Reading the interface between a minibinder and an Apibacter NUDIX protein

The starting design is a 63-residue minibinder that lays its second strand alongside a strand of its target, a NUDIX domain-containing protein from Apibacter, and rests its first helix on the neighboring surface. All structures and binding effects here are predicted by a model, not measured in a laboratory.

Target sequence: MQPIFKFCPNCKSNHLEYPHGSKIVCLDCNFEYYHNTAGATAVVIQKKDKVLLTIRNKEPKKGYLDLAGGFIDAMETAEQASFRELQEELNISIDTSKLKYINSYPNTYLYKDILYNTIDLFFLYKDDNLSVGDFDPIELKGYVWKNLSEIDLNEIAFDSHKKTLSILKKID

Starting design: MARRRRTRILRVIVKNPNGNEDEYVFVIDDDDDDDDDDDSLDDFLAFLSRFLGFFDSVSIELQ

Predicted structure:
């Protein structure tokens, strides 16, 4: 775990201690903070025999293939976060009752110079009538519909996504 | 009409020898960087050339 504070946010002391895991303690005022693992969701969207992969337009891993998803906001279920992210990124409105949980895997994600540990929750969403709408060009360079058997895992941005797609390749 | 950057969508259908088709949809920005060509199109072509042998068709749609 890399330090995220140079000074205590409560008393401005530089006497910070990282005793274990994600815990941060100020030795001068006893301020405590936990930089906990962030929740993230990712959705494998399947239309007939093809899976939707997005092309990243932001670091980390700009230009690599990705699954639609993102961090889970406070007071959201993973399914609600999946709905929100798919709508924001791809202008797709899904029926969350059709999300099928696959698995979870840990990942690390560098965002604005902070390294996040994440727990990535993966869902499968099958819909043969789904269409990608206008997508957010700030987030995505584009997308591809590709047969699951033909996905090159080396082109996938994150190890957790590679593992999940590998599992799906075995079942399919 | 909302304020817009000049964005275009390039749609590419790649026909594989086994009969499968991959559909790519890619955003191209008009970016006028000092005598440089459109980097978005060059980036996309570099992406395709790295992973594609050849293809039957390219479709271009403007937004």
């Amino acid at each position: 775990m890399q330090p995220i504070f140079k000074f205590c946010p409560n008393c401005k002391s530089n006497h910070l201690e990282y005793p274990h895991g994600s815990k941060i303690v100020c030795l001068d005022c006893n301020f405590e903070y936990y930089h906990n693992t962030a929740g993230a969701t990712a959705v494998v969207i399947q239309k007939k025999d093809k899976v939707l992969l997005t092309i990243r337009n932001k670091e980390p891993k700009k230009g690599y293939l990705d699954l639609a998803g993102g961090f889970i906001d406070a007071m959201e279920t993973a399914e609600q976060a999946s709905f929100r992210e798919l709508q924001e990124e791809l202008n797709i409105s899904i029926d969350t009752s059709k999300l099928k949980y696959i698995n979870s895997y840990p990942n690390t994600y560098l965002y604005k110079d902070i390294l996040y540990n994440t727990i990535d929750l993966f869902f499968l969403y099958k819909d043969d009538n789904l269409s990608v709408g206008d997508f957010d060009p700030i987030e995505l360079k584009g997308y591809v519909w590709k047969n699951l058997s033909e996905i090159d895992l080396n082109e996938i941005a994150f190890d957790s996504h590679k593992k999940t797609l590998s599992i799906l390749k075995k079942i399919d | 009409m909302a304020r817009r950057r000049r964005t275009r969508i390039l749609r590419v259908i790649v026909k594989n020898p086994n009969g499968n088709e991959d559909e790519y949809v890619f955003v191209i920005d008009d970016d006028d960087d000092d005598d440089d060509d459109d980097d978005s199109l060059d980036d996309f072509l570099a992406f395709l050339s790295r992973f594609l042998g050849f293809f039957d068709s390219v479709s271009i749609e403007l937004q």

Binder E23, V25 and V27 pair backbone to backbone with target W145, Y143 and K141. Between them, binder Y24 lies against target V144, and binder F26 against target I55 and K141. From the helix, F47 also reaches target I55, while F51 meets target E155. Binder N18 and N20 hydrogen-bond to target E150. Each mutant is made from and compared with the working design, the best so far, which begins as this sequence. Mutations always refer to the binder.

The first mutant, E21→A with V27→I, comes out about level in the prediction. Binder position 21 hydrogen-bonds to target K50 through its backbone, so alanine keeps the bond. Isoleucine, like valine, touches target F135 and P137 and preserves the strand pairing, though it no longer packs against target K141. Neither mutation is kept.

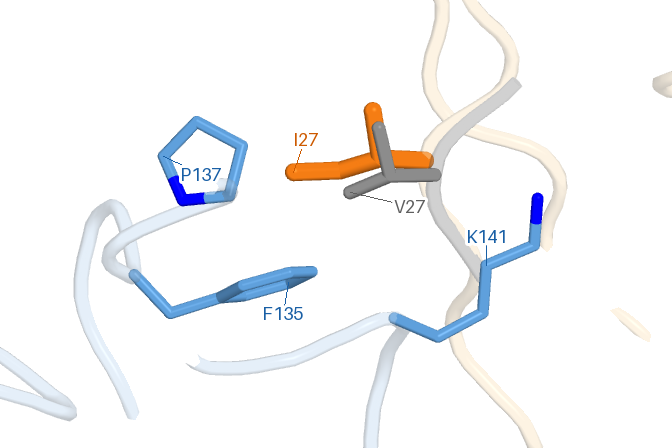
V27→I, with the old side chain in gray, the new one in orange, and target F135, P137 and K141 in blue. In every panel, a dashed line is a polar contact in that particular model; the discussion ignores those that don't recur across predictions.

With N20→K and D22→V, the design is less likely to bind, by the model. No reliable pose emerges, so we can reason only from the old contacts. Binder D22 forms a salt bridge with target K146, which valine cannot do, and lysine may fit poorly where N20 meets target N147 and E150.

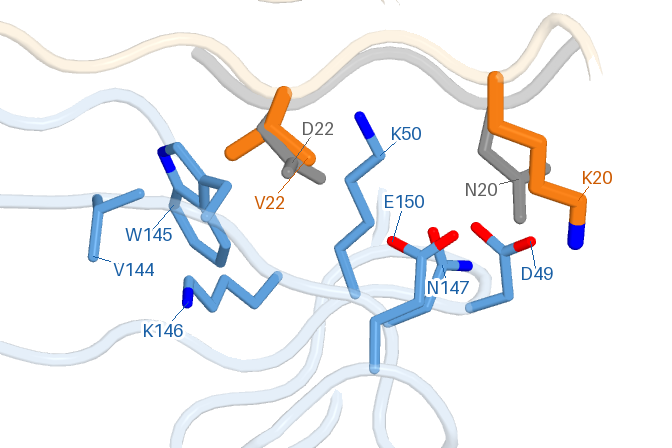
D22→V and N20→K near target K146, N147 and E150.

Pairing E21→R with Y24→H puts the mutant behind in the prediction, its placement uncertain. Histidine is smaller and more polar than tyrosine and may cover target V144 less well. Arginine would also bring a positive charge near target K50.

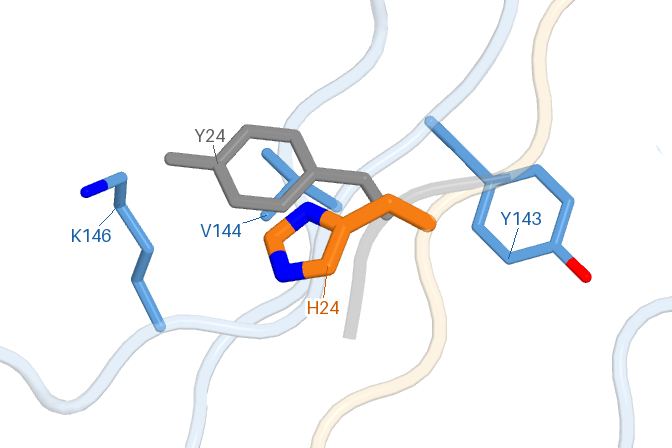
Y24→H beside target Y143, V144 and K146.

The mutant carrying E21→D and Y24→H also comes out behind in the prediction, again without a dependable pose. Here position 21 stays negative, so repulsion from target K50 cannot explain both losses. Suspicion falls on the shared histidine, although it is never tested alone.

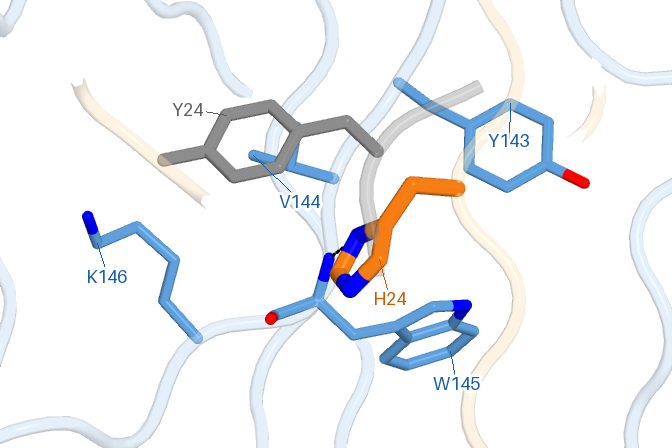
Y24→H with target Y143, V144, W145 and K146.

Y24→F together with F26→Q makes binding less likely, by the model, which cannot settle on a complex. Phenylalanine removes only a hydroxyl from the ring lying on target V144. Glutamine puts a polar amide in place of the ring on target I55, which seems the costlier change for a hydrophobic contact.

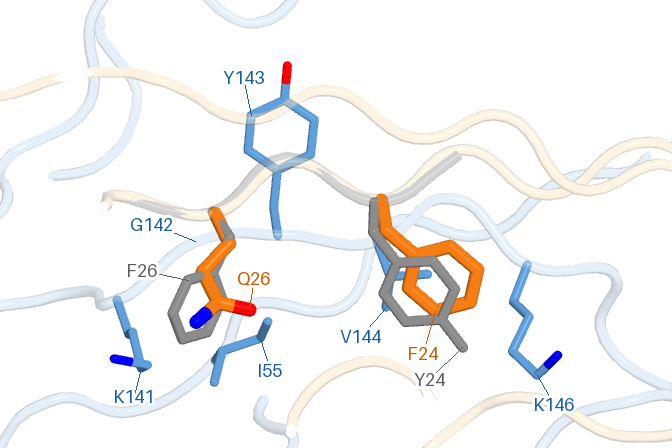
F26→Q and Y24→F among target I55, K141 and V144.

Next come E21→N and D22→G, which fall behind in the prediction. The new contacts cannot be trusted, but glycine has no carboxylate to offer target K146. Its flexibility may also loosen the strand, and asparagine is itself a weak strand former.

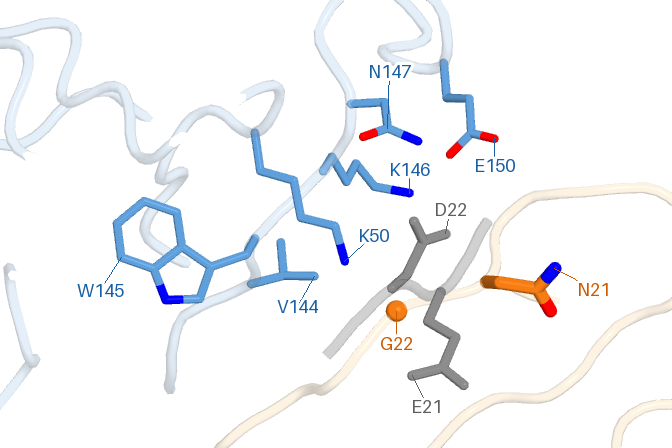
D22→G and E21→N near target K50, K146 and E150.

Combining E23→A with Y24→D gives a mutant that the model finds less likely to bind and cannot place securely. Alanine could in principle keep the backbone pairing with target W145. Aspartate sets a short, charged group where a ring covered target V144, a plausible mismatch. The starting sequence remains the working design.

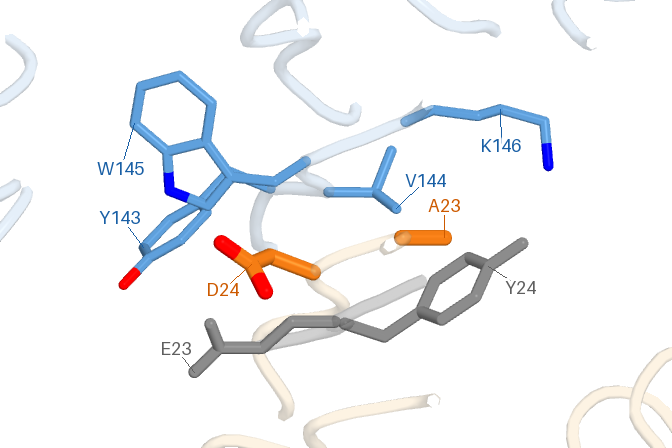
Y24→D and E23→A, laid onto the earlier design's pose, beside target V144 and W145.

A mutant with N20→F, V27→S, S40→D and D43→E comes out ahead in the prediction. Phenylalanine gives up the hydrogen bond to target E150 but still lies against it and target N147. Serine loses contact with target P137, keeps the strand pairing, and adds a hydrogen bond to the backbone of target K141. Binder I9 now reaches target F135, while neither new acidic residue holds a steady contact. The credit cannot be divided, and all four mutations enter the working design.

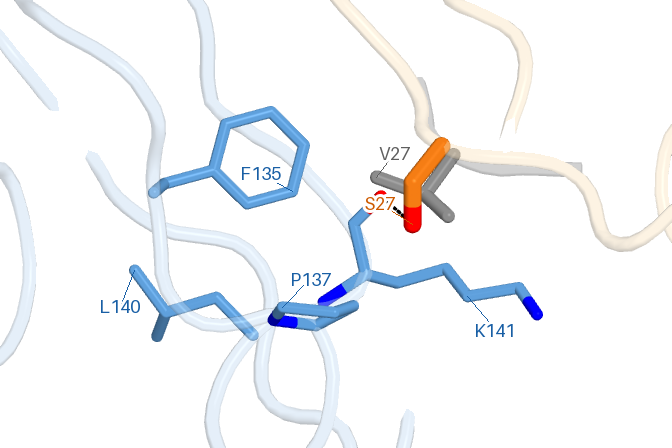
V27→S with target F135, P137, L140 and K141.

R11→L, E21→D, E23→R and F51→M leave the design far less likely to bind, by the model, and its pose unresolved. Binder R11 has no stable target contact to lose. Reversing the charge at 23 may be unfavorable near target K50, and methionine may sit differently from the ring on target L65 and E155. The contacts single out no cause.

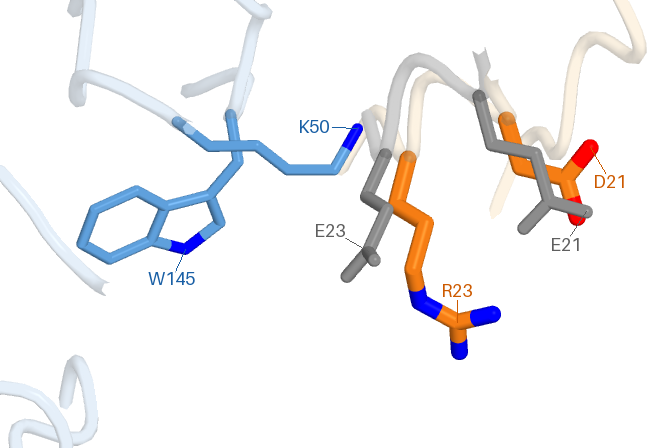
E23→R and E21→D beside target K50 and W145.

The pair N16→K and E21→H moves ahead in the prediction. Where asparagine only grazed target E150, lysine forms a salt bridge, although it also approaches the like charge of target K146. Histidine keeps the backbone bond to target K50 and packs against that residue, as binder E23 now does too. Either addition could help, and both mutations are carried forward.

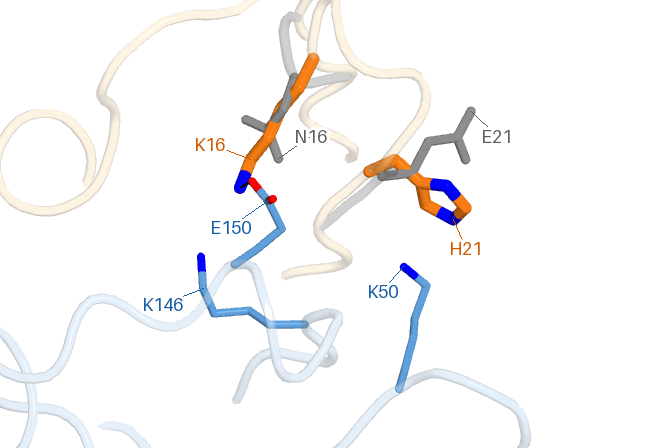
E21→H and N16→K with target K50, K146 and E150.

In the helix, F47→L and F51→L make the design more likely to bind, by the model. Binder L47 keeps target I55 and adds target G63, while binder L51 keeps target L65 and trades target E155 for I55. Elsewhere, binder R50 gains a salt bridge to target E155 and binder F44 meets target K141, though binder K16 loses its salt bridge. The smaller hydrophobic side chains may let the helix seat better. This becomes the working design.

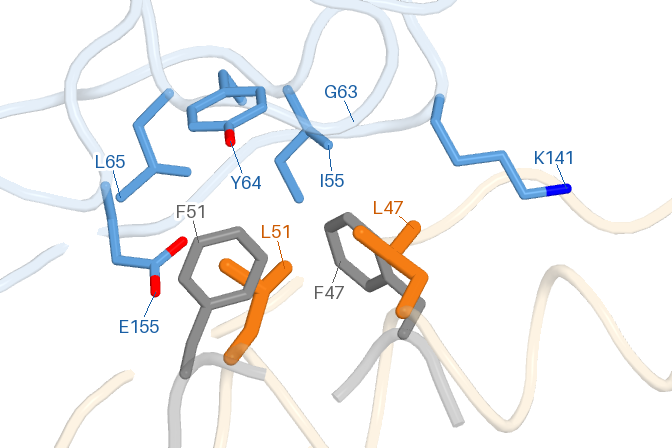
F51→L and F47→L among target I55, G63, L65 and E155.

With D22→Y and L47→S, the mutant lands far behind in the prediction, and no credible complex forms. Tyrosine cannot replace the salt bridge to target K146, and serine offers little of the nonpolar surface that leucine presents to target I55 and G63. Strand and helix probably both suffer.

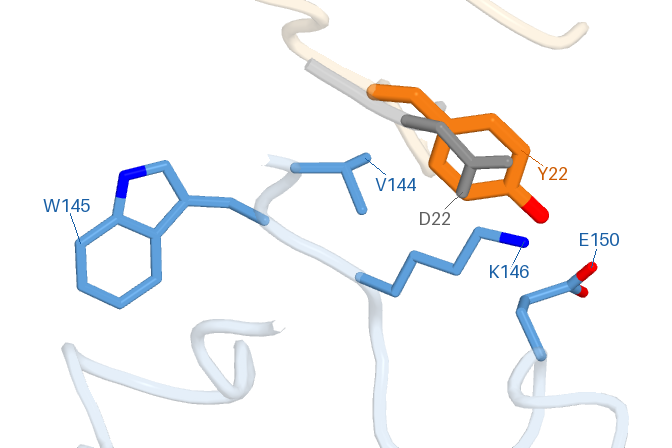
D22→Y near target V144, W145, K146 and E150.

The combination N18→Q, V25→F, F26→D and R50→H is much less likely to bind, by the model. Its pose is unreliable, but the old contacts suggest several costs. Aspartate puts a charge beside hydrophobic target I55, histidine is unlikely to sustain the salt bridge to target E155, and phenylalanine may crowd target Y143.

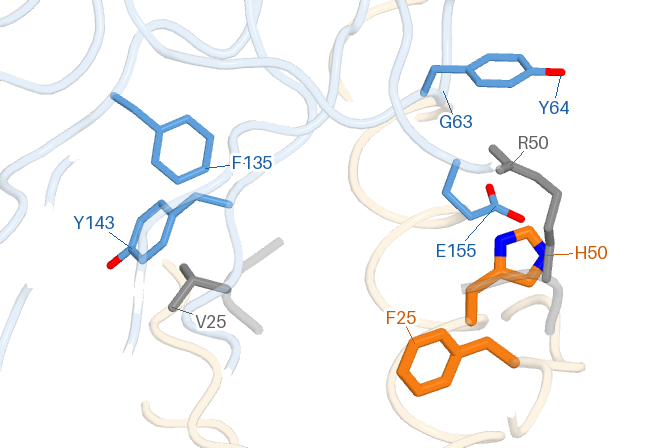
V25→F and R50→H, laid onto the earlier design's pose, with target G63, F135, Y143 and E155.

V25→N plus S27→W comes out behind in the prediction. Both positions keep their strand pairing, asparagine still touches target Y143, and tryptophan adds target P137, though a further hydrogen bond to target K141 disappears. The contacts explain little here. One possibility is that asparagine suits a strand, and an aromatic neighbor, less well than the branched, nonpolar valine.

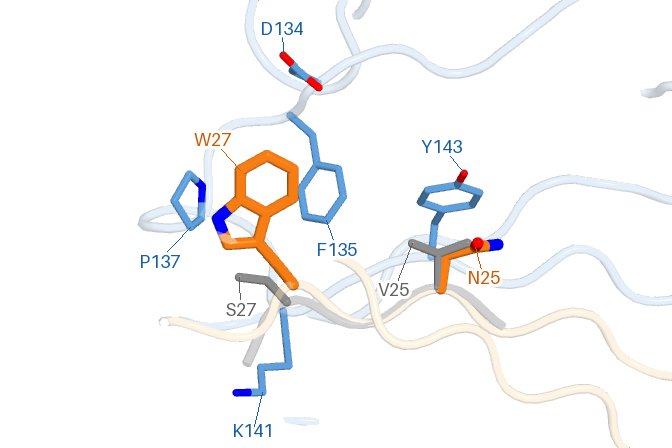
S27→W and V25→N beside target F135, P137, K141 and Y143.

Introducing H21→F and F26→Y lowers the modelled likelihood of binding. Position 21 keeps its contacts with target K50, and tyrosine touches target K141 as well as I55. The helix contacts change, however: binder D40 gains a salt bridge to target K141, binder F44 leaves that residue, and binder L47 and R50 lose target G63. The extra hydroxyl may disturb how the helix sits.

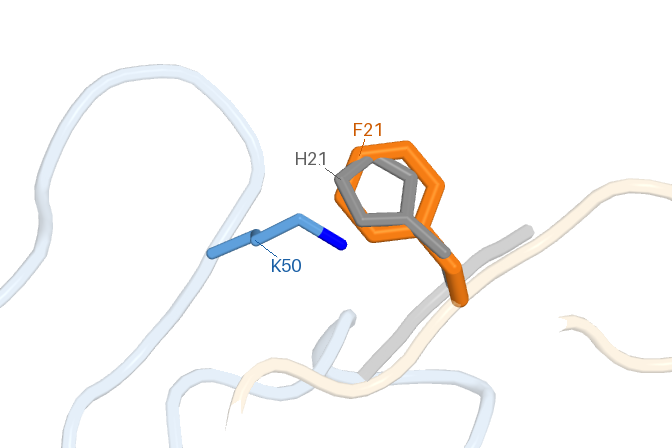
H21→F next to target K50.

The mutant with R11→M, V25→P, F44→Y and L51→P trails far behind in the prediction and has no well-defined pose. Proline lacks a backbone NH, so at 25 it cannot donate a hydrogen bond to target Y143. At 51 it may distort the helix where leucine meets target I55 and L65. The prolines are likely causes, though neither is isolated.

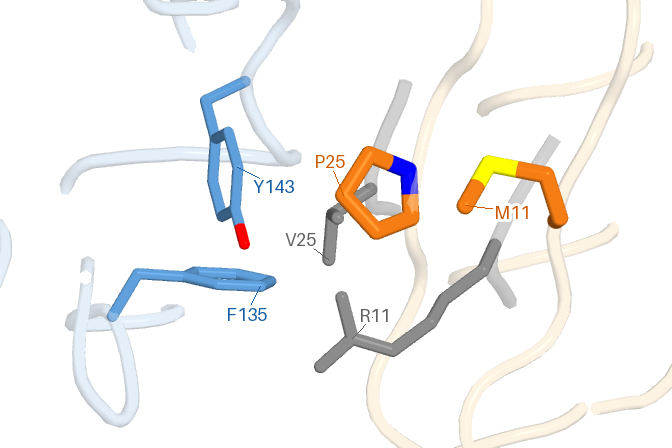
V25→P and R11→M with target F135 and Y143.

F20→M with F26→D is far less likely to bind, by the model, which leaves the binder's position in doubt. Methionine might still lie against target N147 and E150, but aspartate is a poor partner for target I55. Both mutants containing F26→D have now fared very poorly.

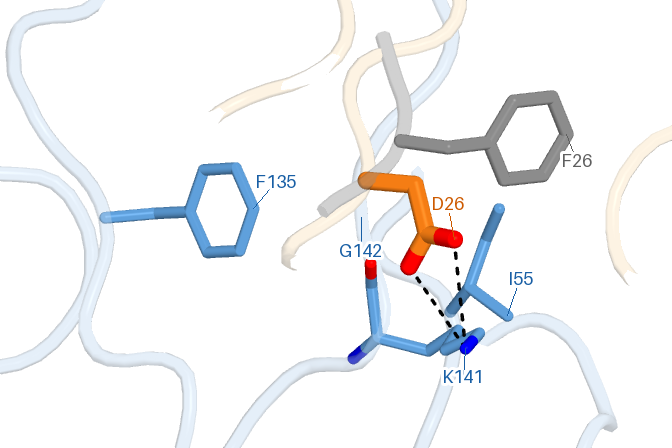
F26→D among target I55, F135, K141 and G142.

When F20→M comes with S27→E, the prediction is essentially unchanged. Methionine keeps the packing on target N147 and E150, and glutamate retains the backbone bonds to target K141 while adding contact with target P137. Since methionine is tolerated here, F26→D probably caused the previous loss. The working design stays as it is.

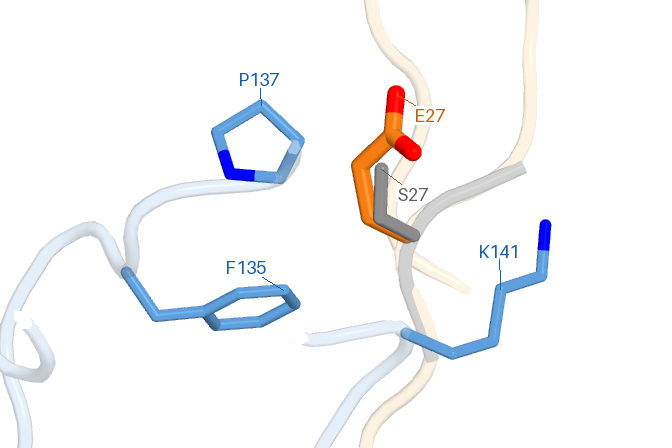
S27→E beside target F135, P137 and K141.

N18→S and H21→I together come out ahead in the prediction. Serine preserves the hydrogen bond to target E150. Isoleucine keeps the backbone bond to target K50 but loses histidine's packing there. Binder K16 now rests on target E150, clear of the like charge of target K146, although binder D22 is again near target E150. The contacts do not settle the reason, but isoleucine's preference for strands may contribute. Both mutations are kept.

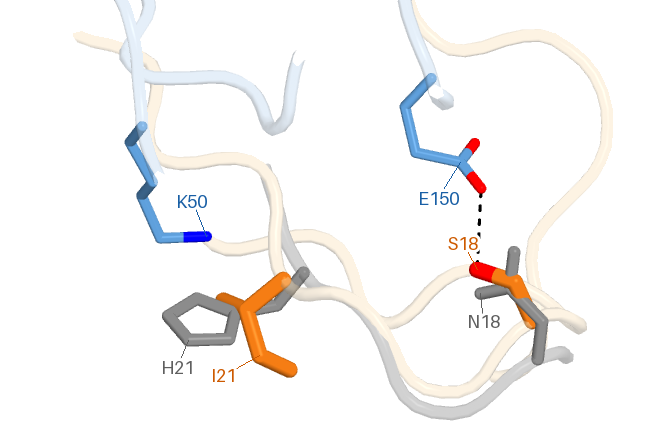
H21→I and N18→S with target K50 and E150.

This working design is the best overall, far ahead of the start in the prediction and with a confidently modelled interface. It carries N16→K, N18→S, N20→F, E21→I, V27→S, S40→D, D43→E, F47→L and F51→L. In this complex, binder E43 also forms a salt bridge with target K62.

Final design: MARRRRTRILRVIVKKPSGFIDEYVFSIDDDDDDDDDDDDLDEFLALLSRLLGFFDSVSIELQ

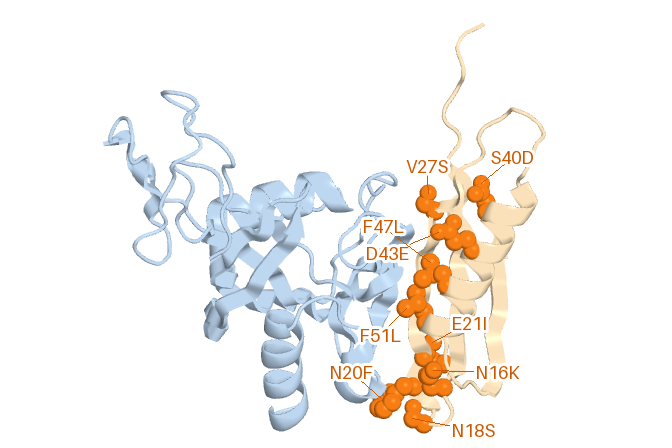
The whole final complex, with the target in pale blue, the binder in pale orange, and side chains that differ from the start as orange spheres.

Against this target, the predictions favor a binder strand whose positions 23, 25 and 27 pair with target W145, Y143 and K141. Its center appears least tolerant: every mutant that alters any of binder positions 22 to 26 falls behind, although none is a single mutation. The favored pattern is aspartate at 22 for target K146, tyrosine at 24 on target V144, valine at 25 on target Y143, and phenylalanine at 26 on target I55.

The flanks allow more variety. Binder positions 21 and 27 bond through their backbones and accept several side chains, with isoleucine and serine in the best design. Position 20 takes phenylalanine or methionine, and a small hydrogen-bond donor at 18 suits target E150. In the helix, the predictions favor leucines at 47 and 51 over the original phenylalanines, facing target I55, G63 and L65, with binder R50 reaching target E155.

The predictions argue against proline in the paired strand or the helix, polar or charged replacements at binder positions 24 to 26 and 47, and losing the acid at 22. They also caution against judging by a salt bridge alone, since the one between binder K16 and target E150 appears in mutants that come out ahead, level and behind, and is absent from the best design.